Researcher: The target is a class I adenylate-forming enzyme family protein from Actinomycetes, possibly a single domain: TKDADGYYTIVDRKKDLIIRGGYNVYPREVEEILYQHPAVAEAAVIGIQHAELGEEVGAAVALKPGAEVDPEELKNFVRDRLAAYKYPRSVWLVDALPKGPTGKILRRKVERSE

The starting antibody Fv is: VH: EVQLQESGPSLVKPSQTLSLTCSVTGDSVTSYLRSWIRKFPGNKLEYMGYIAITGDTIYHPSLKSRISITRDTSKNQYYLQLNSVTTEDTATYYCARGTGTYWGQGTSVTVSS VL: DIVLTQSPATLSVTPGDSVSLSCRASQSSDGARHWYQQKSHESPRLLIKYASTLASGIPSRFSGSGSGTDFTLSINSVETEDFGMYFCQQEDDFPITFGGGTKLEIK

Structure prediction before any mutation:
């Protein structure tokens, strides 16, 4: 890397991987599918500690104003489109996702609502 | 209104390649994950593999060296090729949307000399 | 590979009986367990997804339950059209696997 911005970018991308039962799941790939759903405004895909798998895939989703959707519909949306180990087993709705100074969603600050 | 229909030979000789087509109507072949699943005599089901909307394929480890799943968006079809078949590949072959949300009607394939 | 063991292999019942079919997994899961019905000369159809969610168009006499390694499909008051094969499926780990099936037959 060349400078602090480049180094910072590389370090941030190192946290962009969920290892689920030995399989790599890239949060951005799952998020891009979720963004294809007409009700979704923002999504953050994260790893959740899991006793047997090490990590499980979860997703925090903010809906577009006025939209209503069952979180299971969002789970099914991804399940129908990506490899079976990639879809989030937990989906929860949030009002807004945490963001950094540039307006970029900060996955590391996303917490399961319970 | 979503339909999946398998087509291909019902009889294939050992060592040949089994080639099957799934014709999709009611949705686009690239809008959903597309699977091949087979049922052996004795009612044993085997998930052979799939092609995701990204084009990424995943195959059952026991088939990895001889299976190929591909698709053709202009024909709205996807395909199974299984090389070097043996009598143990005799089964009913199903195409499916997702990992089993909708199934085709199945096509019976016998591998015999 | 995750092995799914279904029991019993065959269940003989009279229409009107209520029954439970078992699927035990070799690895614990939070619910990526699905159930399929296959009648003679038909394709499998999805009955239950995620252990307990009834698939679209499936009668309410079917229900699913369970967590961890033990999952159950229940049929309340079996009807004559319910006879056939029942399979559980897992998609927690690759390869995706099915149970060996339970045959539901008329007594």
């Amino acid at each position: 890397t060349k400078d602090a911005d480049g180094y910072y970018t590389i370090v941030d991308r190192k946290k962009d991987l969920i290892i689920r039962g030995g399989y790599n799941v890239y949060p951005r790939e799952v998020e891009e599918i979720l963004y294809q759903h007409p009700a979704v405004a923002e999504a953050a895909v994260i790893g959740i500690q899991h006793a047997e798998l090490g990590e499980e895939v979860g997703a925090a989703v903010a809906l577009k104003p006025g939209a209503e959707v069952d979180p299971e519909e969002l789970k099914n949306f991804v399940r129908d489109r990506l490899a079976a180990y990639k879809y989030p087993r937990s989906v929860w709705l949030v009002d807004a996702l945490p963001k950094g100074p540039t307006g970029k969603i900060l996955r590391r600050k996303v917490e399961r609502s319970e | 209104e979503v339909q999946l229909q398998e087509s291909g030979p019902s009889l294939v000789k050992p060592s040949q390649t089994l080639s099957l087509t799934c014709s999709v109507t009611g949705d686009s072949v690239t809008s959903y994950l597309r699977s091949w699943i087979r049922k052996f005599p004795g009612n044993k089901l085997e998930y052979m593999g799939y092609i995701a909307i990204t084009g990424d394929t995943i195959y059952h480890p026991s088939l990895k060296s001889r299976i190929s799943i591909t698709r053709d968006t202009s024909k709205n079809q996807y395909y199974l090729q299984l090389n070097s078949v043996t009598t143990e590949d005799t089964a009913t072959y199903y195409c499916a949307r997702g990992t089993g949300t909708y199934w085709g009607q199945g096509t019976s394939v016998t591998v015999s000399s | 590979d995750i092995v799914l063991t279904q029991s019993p292999a065959t269940l003989s019942v009279t229409p009107g009986d209520s029954v439970s079919l078992s699927c035990r997994a070799s690895q614990s899961s939070d619910g990526a367990r699905h159930w399929y019905q296959q009648k003679s000369h038909e394709s499998p159809r999805l009955l239950i997804k995620y252990a307990s969610t009834l698939a679209s168009g499936i009668p309410s006499r079917f229900s699913g339950s369970g967590s961890g390694t033990d999952f159950t499909l229940s049929i309340n008051s079996v009807e004559t059209e319910d006879f056939g094969m029942y399979f559980c499926q897992q998609e927690d780990d690759f390869p995706i696997t099915f149970g060996g099936g339970t045959k539901l037959e008329i007594k």

Where does it sit?

Modeller: Mainly on the helix and loops from N76 to R89. H: and L: mark the antibody's heavy and light chains, each numbered sequentially, and unprefixed residues are the target's. The heavy chain grips D80 through Y85, while the light chain meets N76, R79, Y87 and R20. All structures and binding effects here come from computation, not measurement. Each variant is compared with the template, the best design so far.

Researcher: I'm tempted to drop L:A32P. Would that mean missing a better binder?

Modeller: No, predicted binding declines sharply. The alanine in CDR-L1 only grazes Y87 and R89, yet with proline no reliable complex emerges. Such faint contacts don't explain the loss.

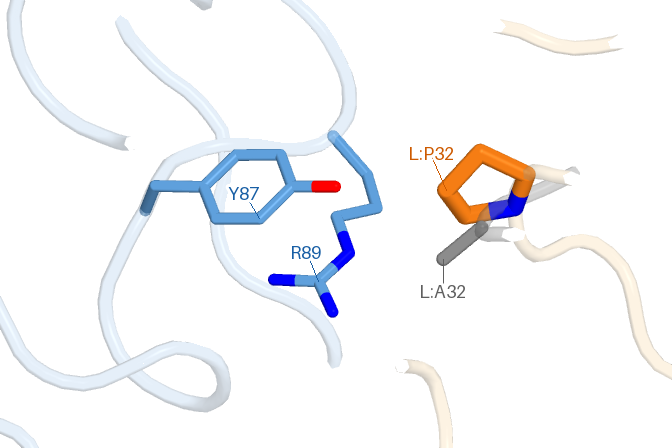
L:A32P beside Y87 and R89, with the old side chain gray, the new one orange and target residues blue. Here and below, any dashes link polar atoms that lie close in one sampled model; the discussion ignores those that don't recur across predictions.

Researcher: Verdict on H:I53V?

Modeller: Beneficial in the model, so it becomes the template. In CDR-H2, valine keeps isoleucine's packing and backbone hydrogen bond with R81, while L:T53 loses E72. Nothing there explains the gain.

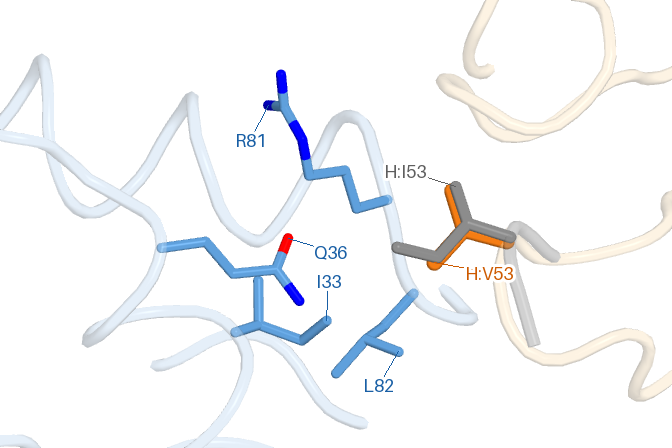
H:I53V with I33, Q36, R81 and L82.

Researcher: Characterise the effect of H:T54D/L:R33F.

Modeller: Unfavourable: predicted binding suffers. H:T54 only brushes E29 and L82. Aspartate packs against both and forms a salt bridge with K86, but puts negative charge beside E29. Neither residue at L:33 holds a target contact. The pose shifts, and H:T99 loses its hydrogen bond to R79.

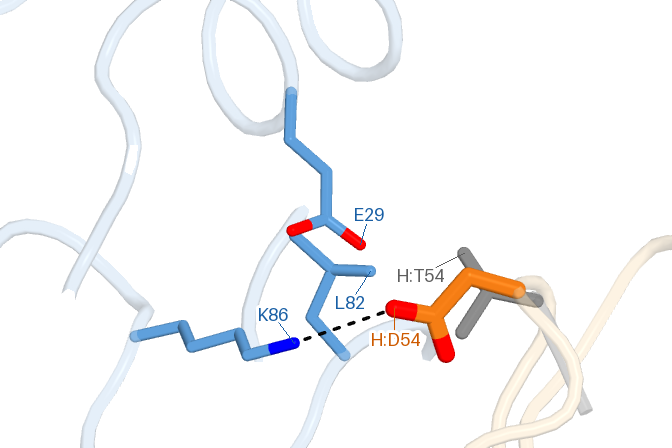
H:T54D with E29, L82 and K86.

Researcher: In the model, does H:T54D alone tighten or loosen the complex?

Modeller: It loosens the modelled complex. Aspartate again pairs with K86 near E29, and the light chain loses contacts with Y87 and R89. Repulsion from E29 may outweigh the salt bridge.

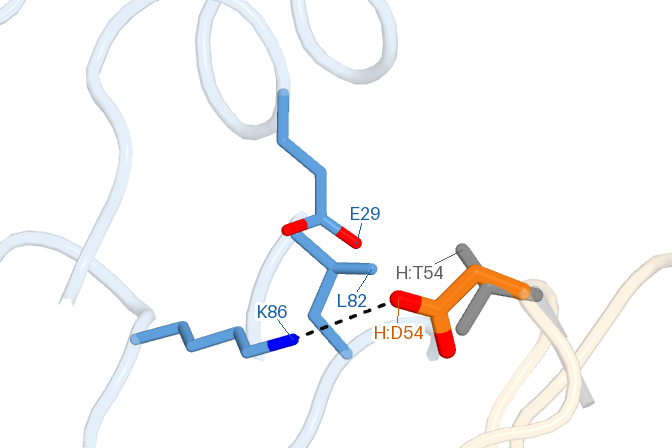
H:T54D alone, with E29, L82 and K86.

Researcher: Is binding better after L:D92E, or not?

Modeller: It's predicted to be worse. This CDR-L3 residue keeps its backbone hydrogen bond to R20, but the longer side chain brings its charge near E56, which probably repels it.

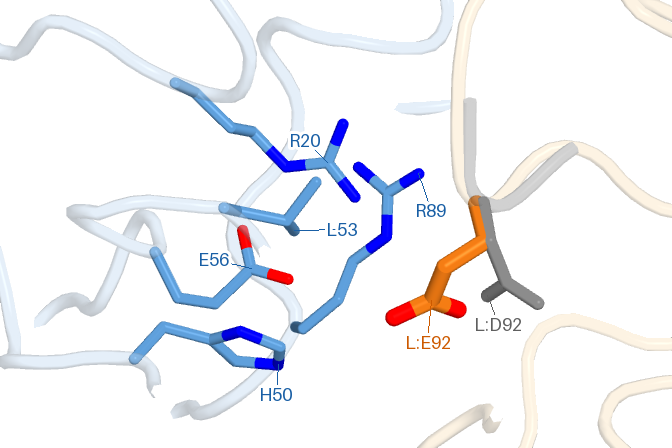
L:D92E with R20, H50, L53, E56 and R89.

Researcher: True or false: L:A32P/L:R33F binds less tightly than the template.

Modeller: True, and by a wide predicted margin. These CDR-L1 positions had little hold on the target, yet the variant finds no dependable pose. Proline alone did the same earlier, so phenylalanine need not be responsible.

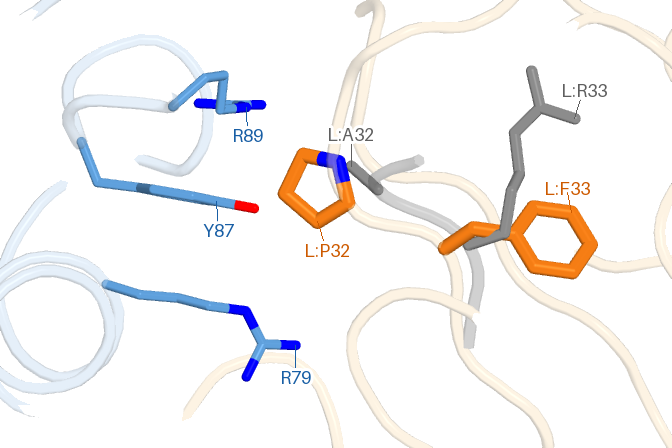
L:A32P/L:R33F laid onto the template's pose, with R79, Y87 and R89.

Researcher: Would skipping L:A32P alone on this template mean missing a better binder?

Modeller: No, predicted binding falls steeply. Alanine's light touch on Y87 and R89 again gives way to an unresolved complex. Proline restricts the backbone, which may not suit the loop in this setting.

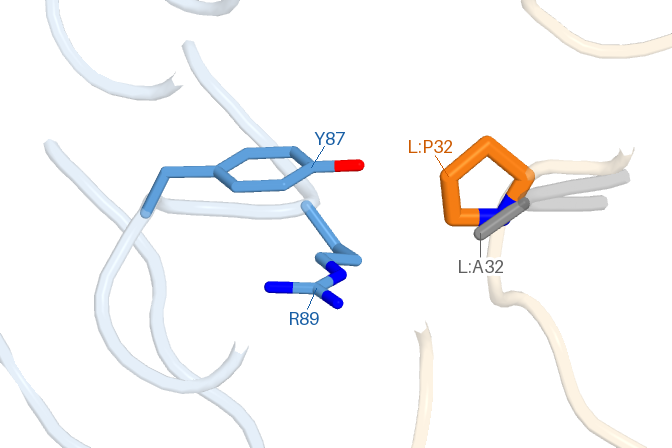
L:A32P with Y87 and R89.

Researcher: Verdict on H:T101D?

Modeller: Neutral in the model, so the template stays. The CDR-H3 threonine scarcely reaches D80 and aspartate makes no lasting contact, so little seems to be at stake.

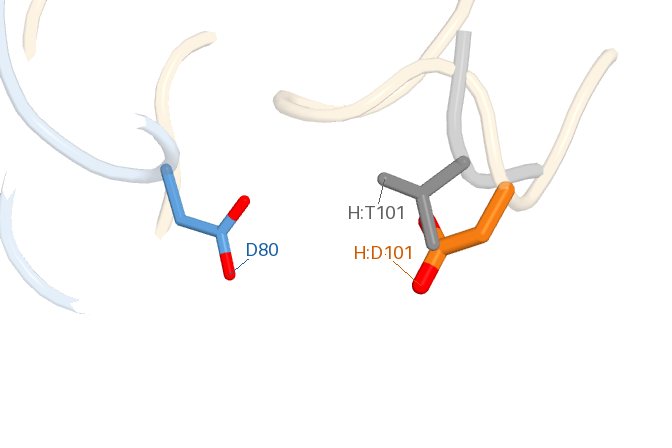
H:T101D with D80.

Researcher: Characterise the effect of H:Y32R/H:T54V.

Modeller: Strongly unfavourable: the prediction gives no credible complex. The edits replace a CDR-H1 ring that packs against D80 and a threonine at the edge of E29 and L82. Arginine might be repelled by R81, but neither edit is isolated.

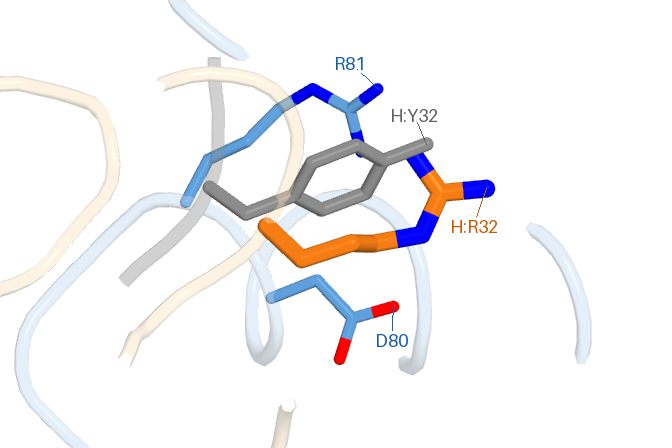
H:Y32R with D80 and R81.

Researcher: Does H:G98A/L:D92G tighten or loosen the complex?

Modeller: It tightens the modelled complex and becomes the template. In CDR-H3, alanine packs against D80, where glycine had no stable contact. L:G92 gives up the backbone bond to R20 and just skims R79. The pose shifts: H:Y32 hydrogen-bonds to R81, H:L33 packs on D80 and H:T54 on E29, while H:T99 and L:H34 lose their bonds to R79. Closer heavy-chain packing may help, though the credit can't be divided.

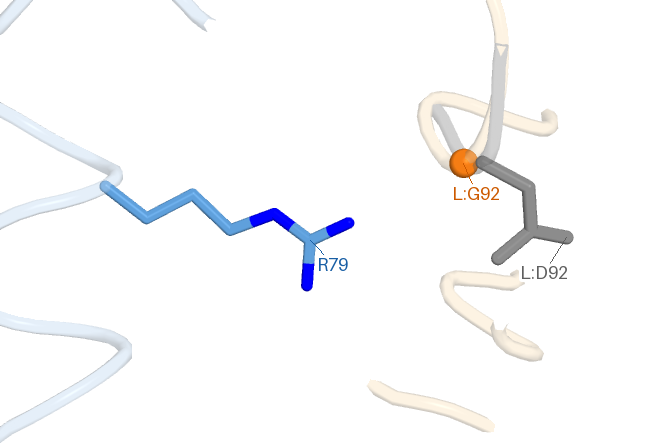
L:D92G with R79, the old binder laid onto the new pose.

Researcher: Is binding better after H:Y32D, or not?

Modeller: No, the prediction is worse. Tyrosine packs against D80 and R81 and hydrogen-bonds to R81. Aspartate offers only a salt bridge to R81, and H:L33 loses its packing there too. Charge pairing apparently can't replace the ring's surface.

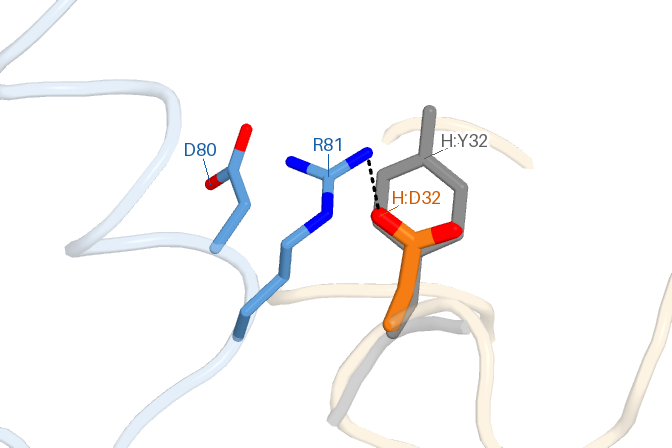
H:Y32D with D80 and R81.

Researcher: True or false: H:G55L/L:A32P binds less tightly than the template.

Modeller: False; it's predicted to bind more tightly, and both edits carry forward. Proline packs against R79, which alanine only grazed, although L:D30 and L:E91 lose salt bridges to that arginine. H:55 in CDR-H2 stays clear of the target. The earlier pose shift may have made room for proline, or the leucine may help indirectly.

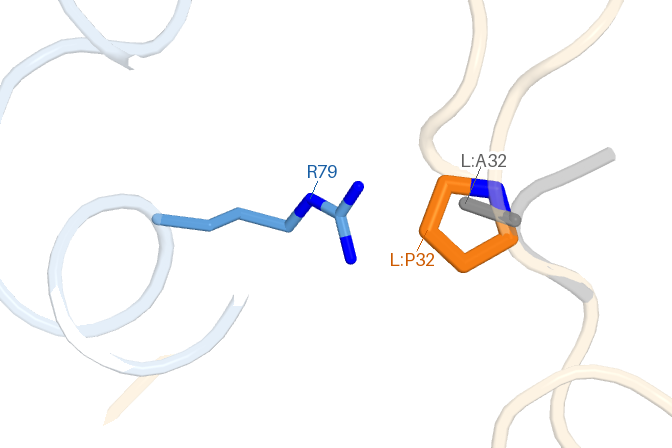
L:A32P with R79.

Researcher: I'm tempted to drop L:P95H. Would I miss a better binder?

Modeller: Yes, keep it; predicted binding improves, making it the template. Neither residue has a steady target contact, but L:D93 gains salt bridges to R20 and R89, and L:F94 packs against Y23. Removing proline plausibly lets CDR-L3 position those neighbours better.

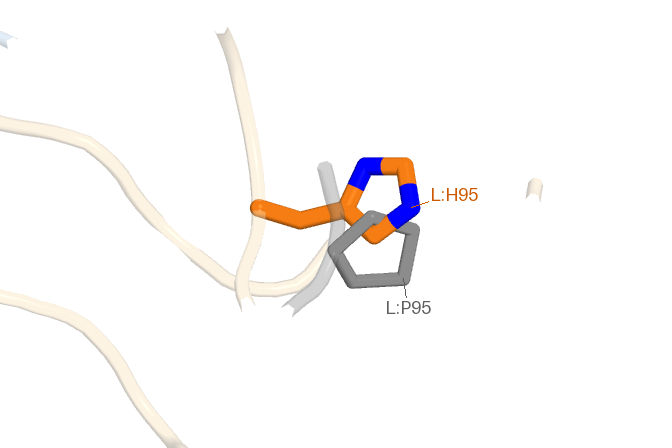
L:P95H, with no target residue close enough to draw.

Researcher: Verdict on L:Y50W?

Modeller: Predicted to be neutral, so tyrosine stays. In CDR-L2, tryptophan keeps the hydrogen bond to N76 and the packing on N76 and R79, and also reaches K75 and Y87. The extra surface brings no evident gain.

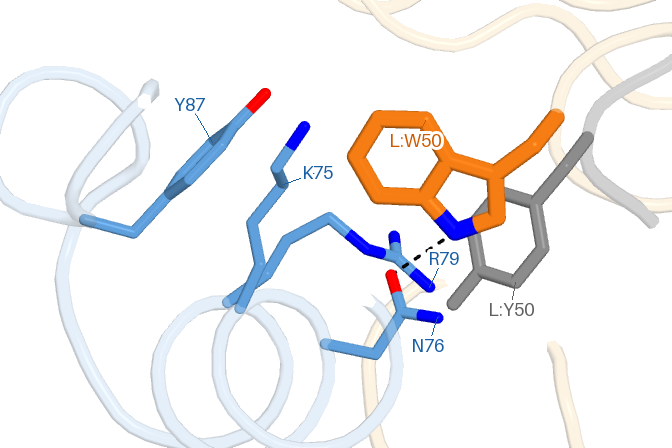
L:Y50W with K75, N76, R79 and Y87.

Researcher: Characterise the effect of H:L33Q.

Modeller: Neutral: computed binding is about the same, and leucine stays. Glutamine preserves the packing on D80 and R81 and the bond to D80. That bond joins two backbones, which may explain the tolerance.

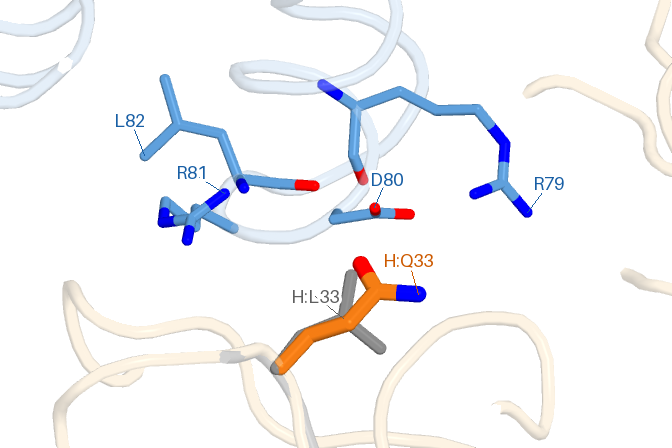
H:L33Q with R79, D80, R81 and L82.

Researcher: Does H:L33F/H:Y50D tighten or loosen the complex?

Modeller: The model loosens it greatly, leaving no trustworthy pose. H:L33 held D80 and R81, while H:Y50 in CDR-H2 packed on A83 and hydrogen-bonded to the A84 backbone. Added bulk at the first position or the missing ring at the second could be responsible.

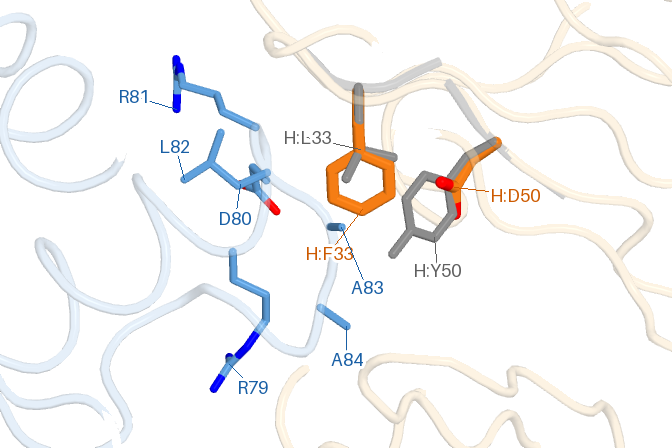
H:L33F/H:Y50D laid onto the template's pose, with R79 through A84.

Researcher: Is binding better after H:A52V/L:G92S, or not?

Modeller: No, it's predicted to be worse. In CDR-H2, valine packs on L82 as alanine did, and serine, like glycine, hardly reaches A84. H:T54 even gains a hydrogen bond to E29. Both side chains grow, but the contacts reveal no cause.

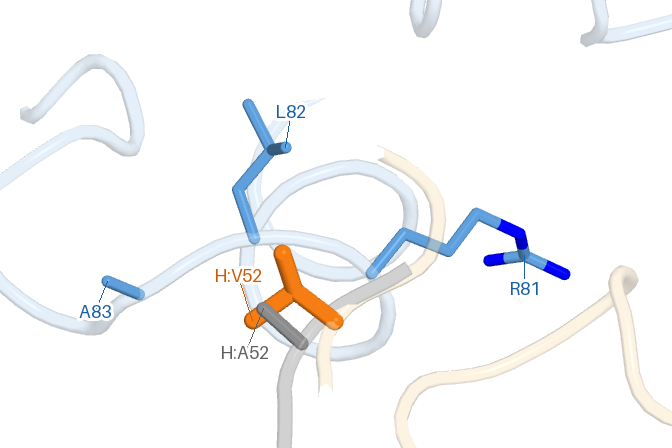
H:A52V with R81, L82 and A83.

Researcher: True or false: H:Y50F binds less tightly than the template.

Modeller: True, according to the prediction. Phenylalanine still packs on A83 but lacks the hydroxyl that bonds to the A84 backbone. New contacts, H:V53 with I33 and H:T54 with E29, don't compensate, suggesting that this hydrogen bond matters.

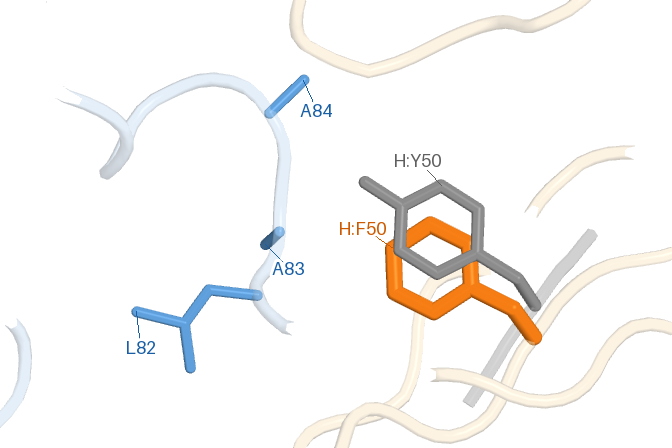
H:Y50F with L82, A83 and A84.

Researcher: Which design comes out best overall?

Modeller: The one carrying H:I53V/H:G55L/H:G98A/L:A32P/L:D92G/L:P95H. It has a confidently modelled interface and is predicted to bind far better than the start: VH: EVQLQESGPSLVKPSQTLSLTCSVTGDSVTSYLRSWIRKFPGNKLEYMGYIAVTLDTIYHPSLKSRISITRDTSKNQYYLQLNSVTTEDTATYYCARATGTYWGQGTSVTVSS VL: DIVLTQSPATLSVTPGDSVSLSCRASQSSDGPRHWYQQKSHESPRLLIKYASTLASGIPSRFSGSGSGTDFTLSINSVETEDFGMYFCQQEGDFHITFGGGTKLEIK

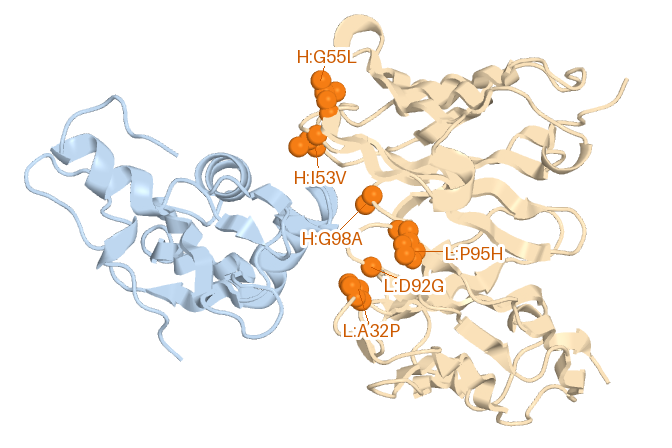
The final complex, target pale blue and binder pale orange, with side chains that differ from the start as orange spheres.

Researcher: So what does this target want from a binder?

Modeller: The predictions favour a close fit along R79 to A84. Keep tyrosine at H:32 against D80 and R81, and at H:50 for its hydroxyl bond to A84. H:33 and H:53 supply backbone bonds to D80 and R81, with leucine or glutamine suiting the first and valine preferred at the second. The best design has small residues at H:52, H:98 and L:92, though their effects aren't isolated.

On the light chain, the predictions favour an aromatic hydrogen-bond donor at L:50 for N76 and R79. They also favour histidine over proline at L:95, with L:D93 pairing with R20 and R89 and L:F94 packing on Y23 and Y85. Proline at L:32 fits against R79, but only in the shifted pose with H:G55L alongside.

Avoid adding acidic side chains near E29 or E56, and avoid trading ring packing for a lone salt bridge.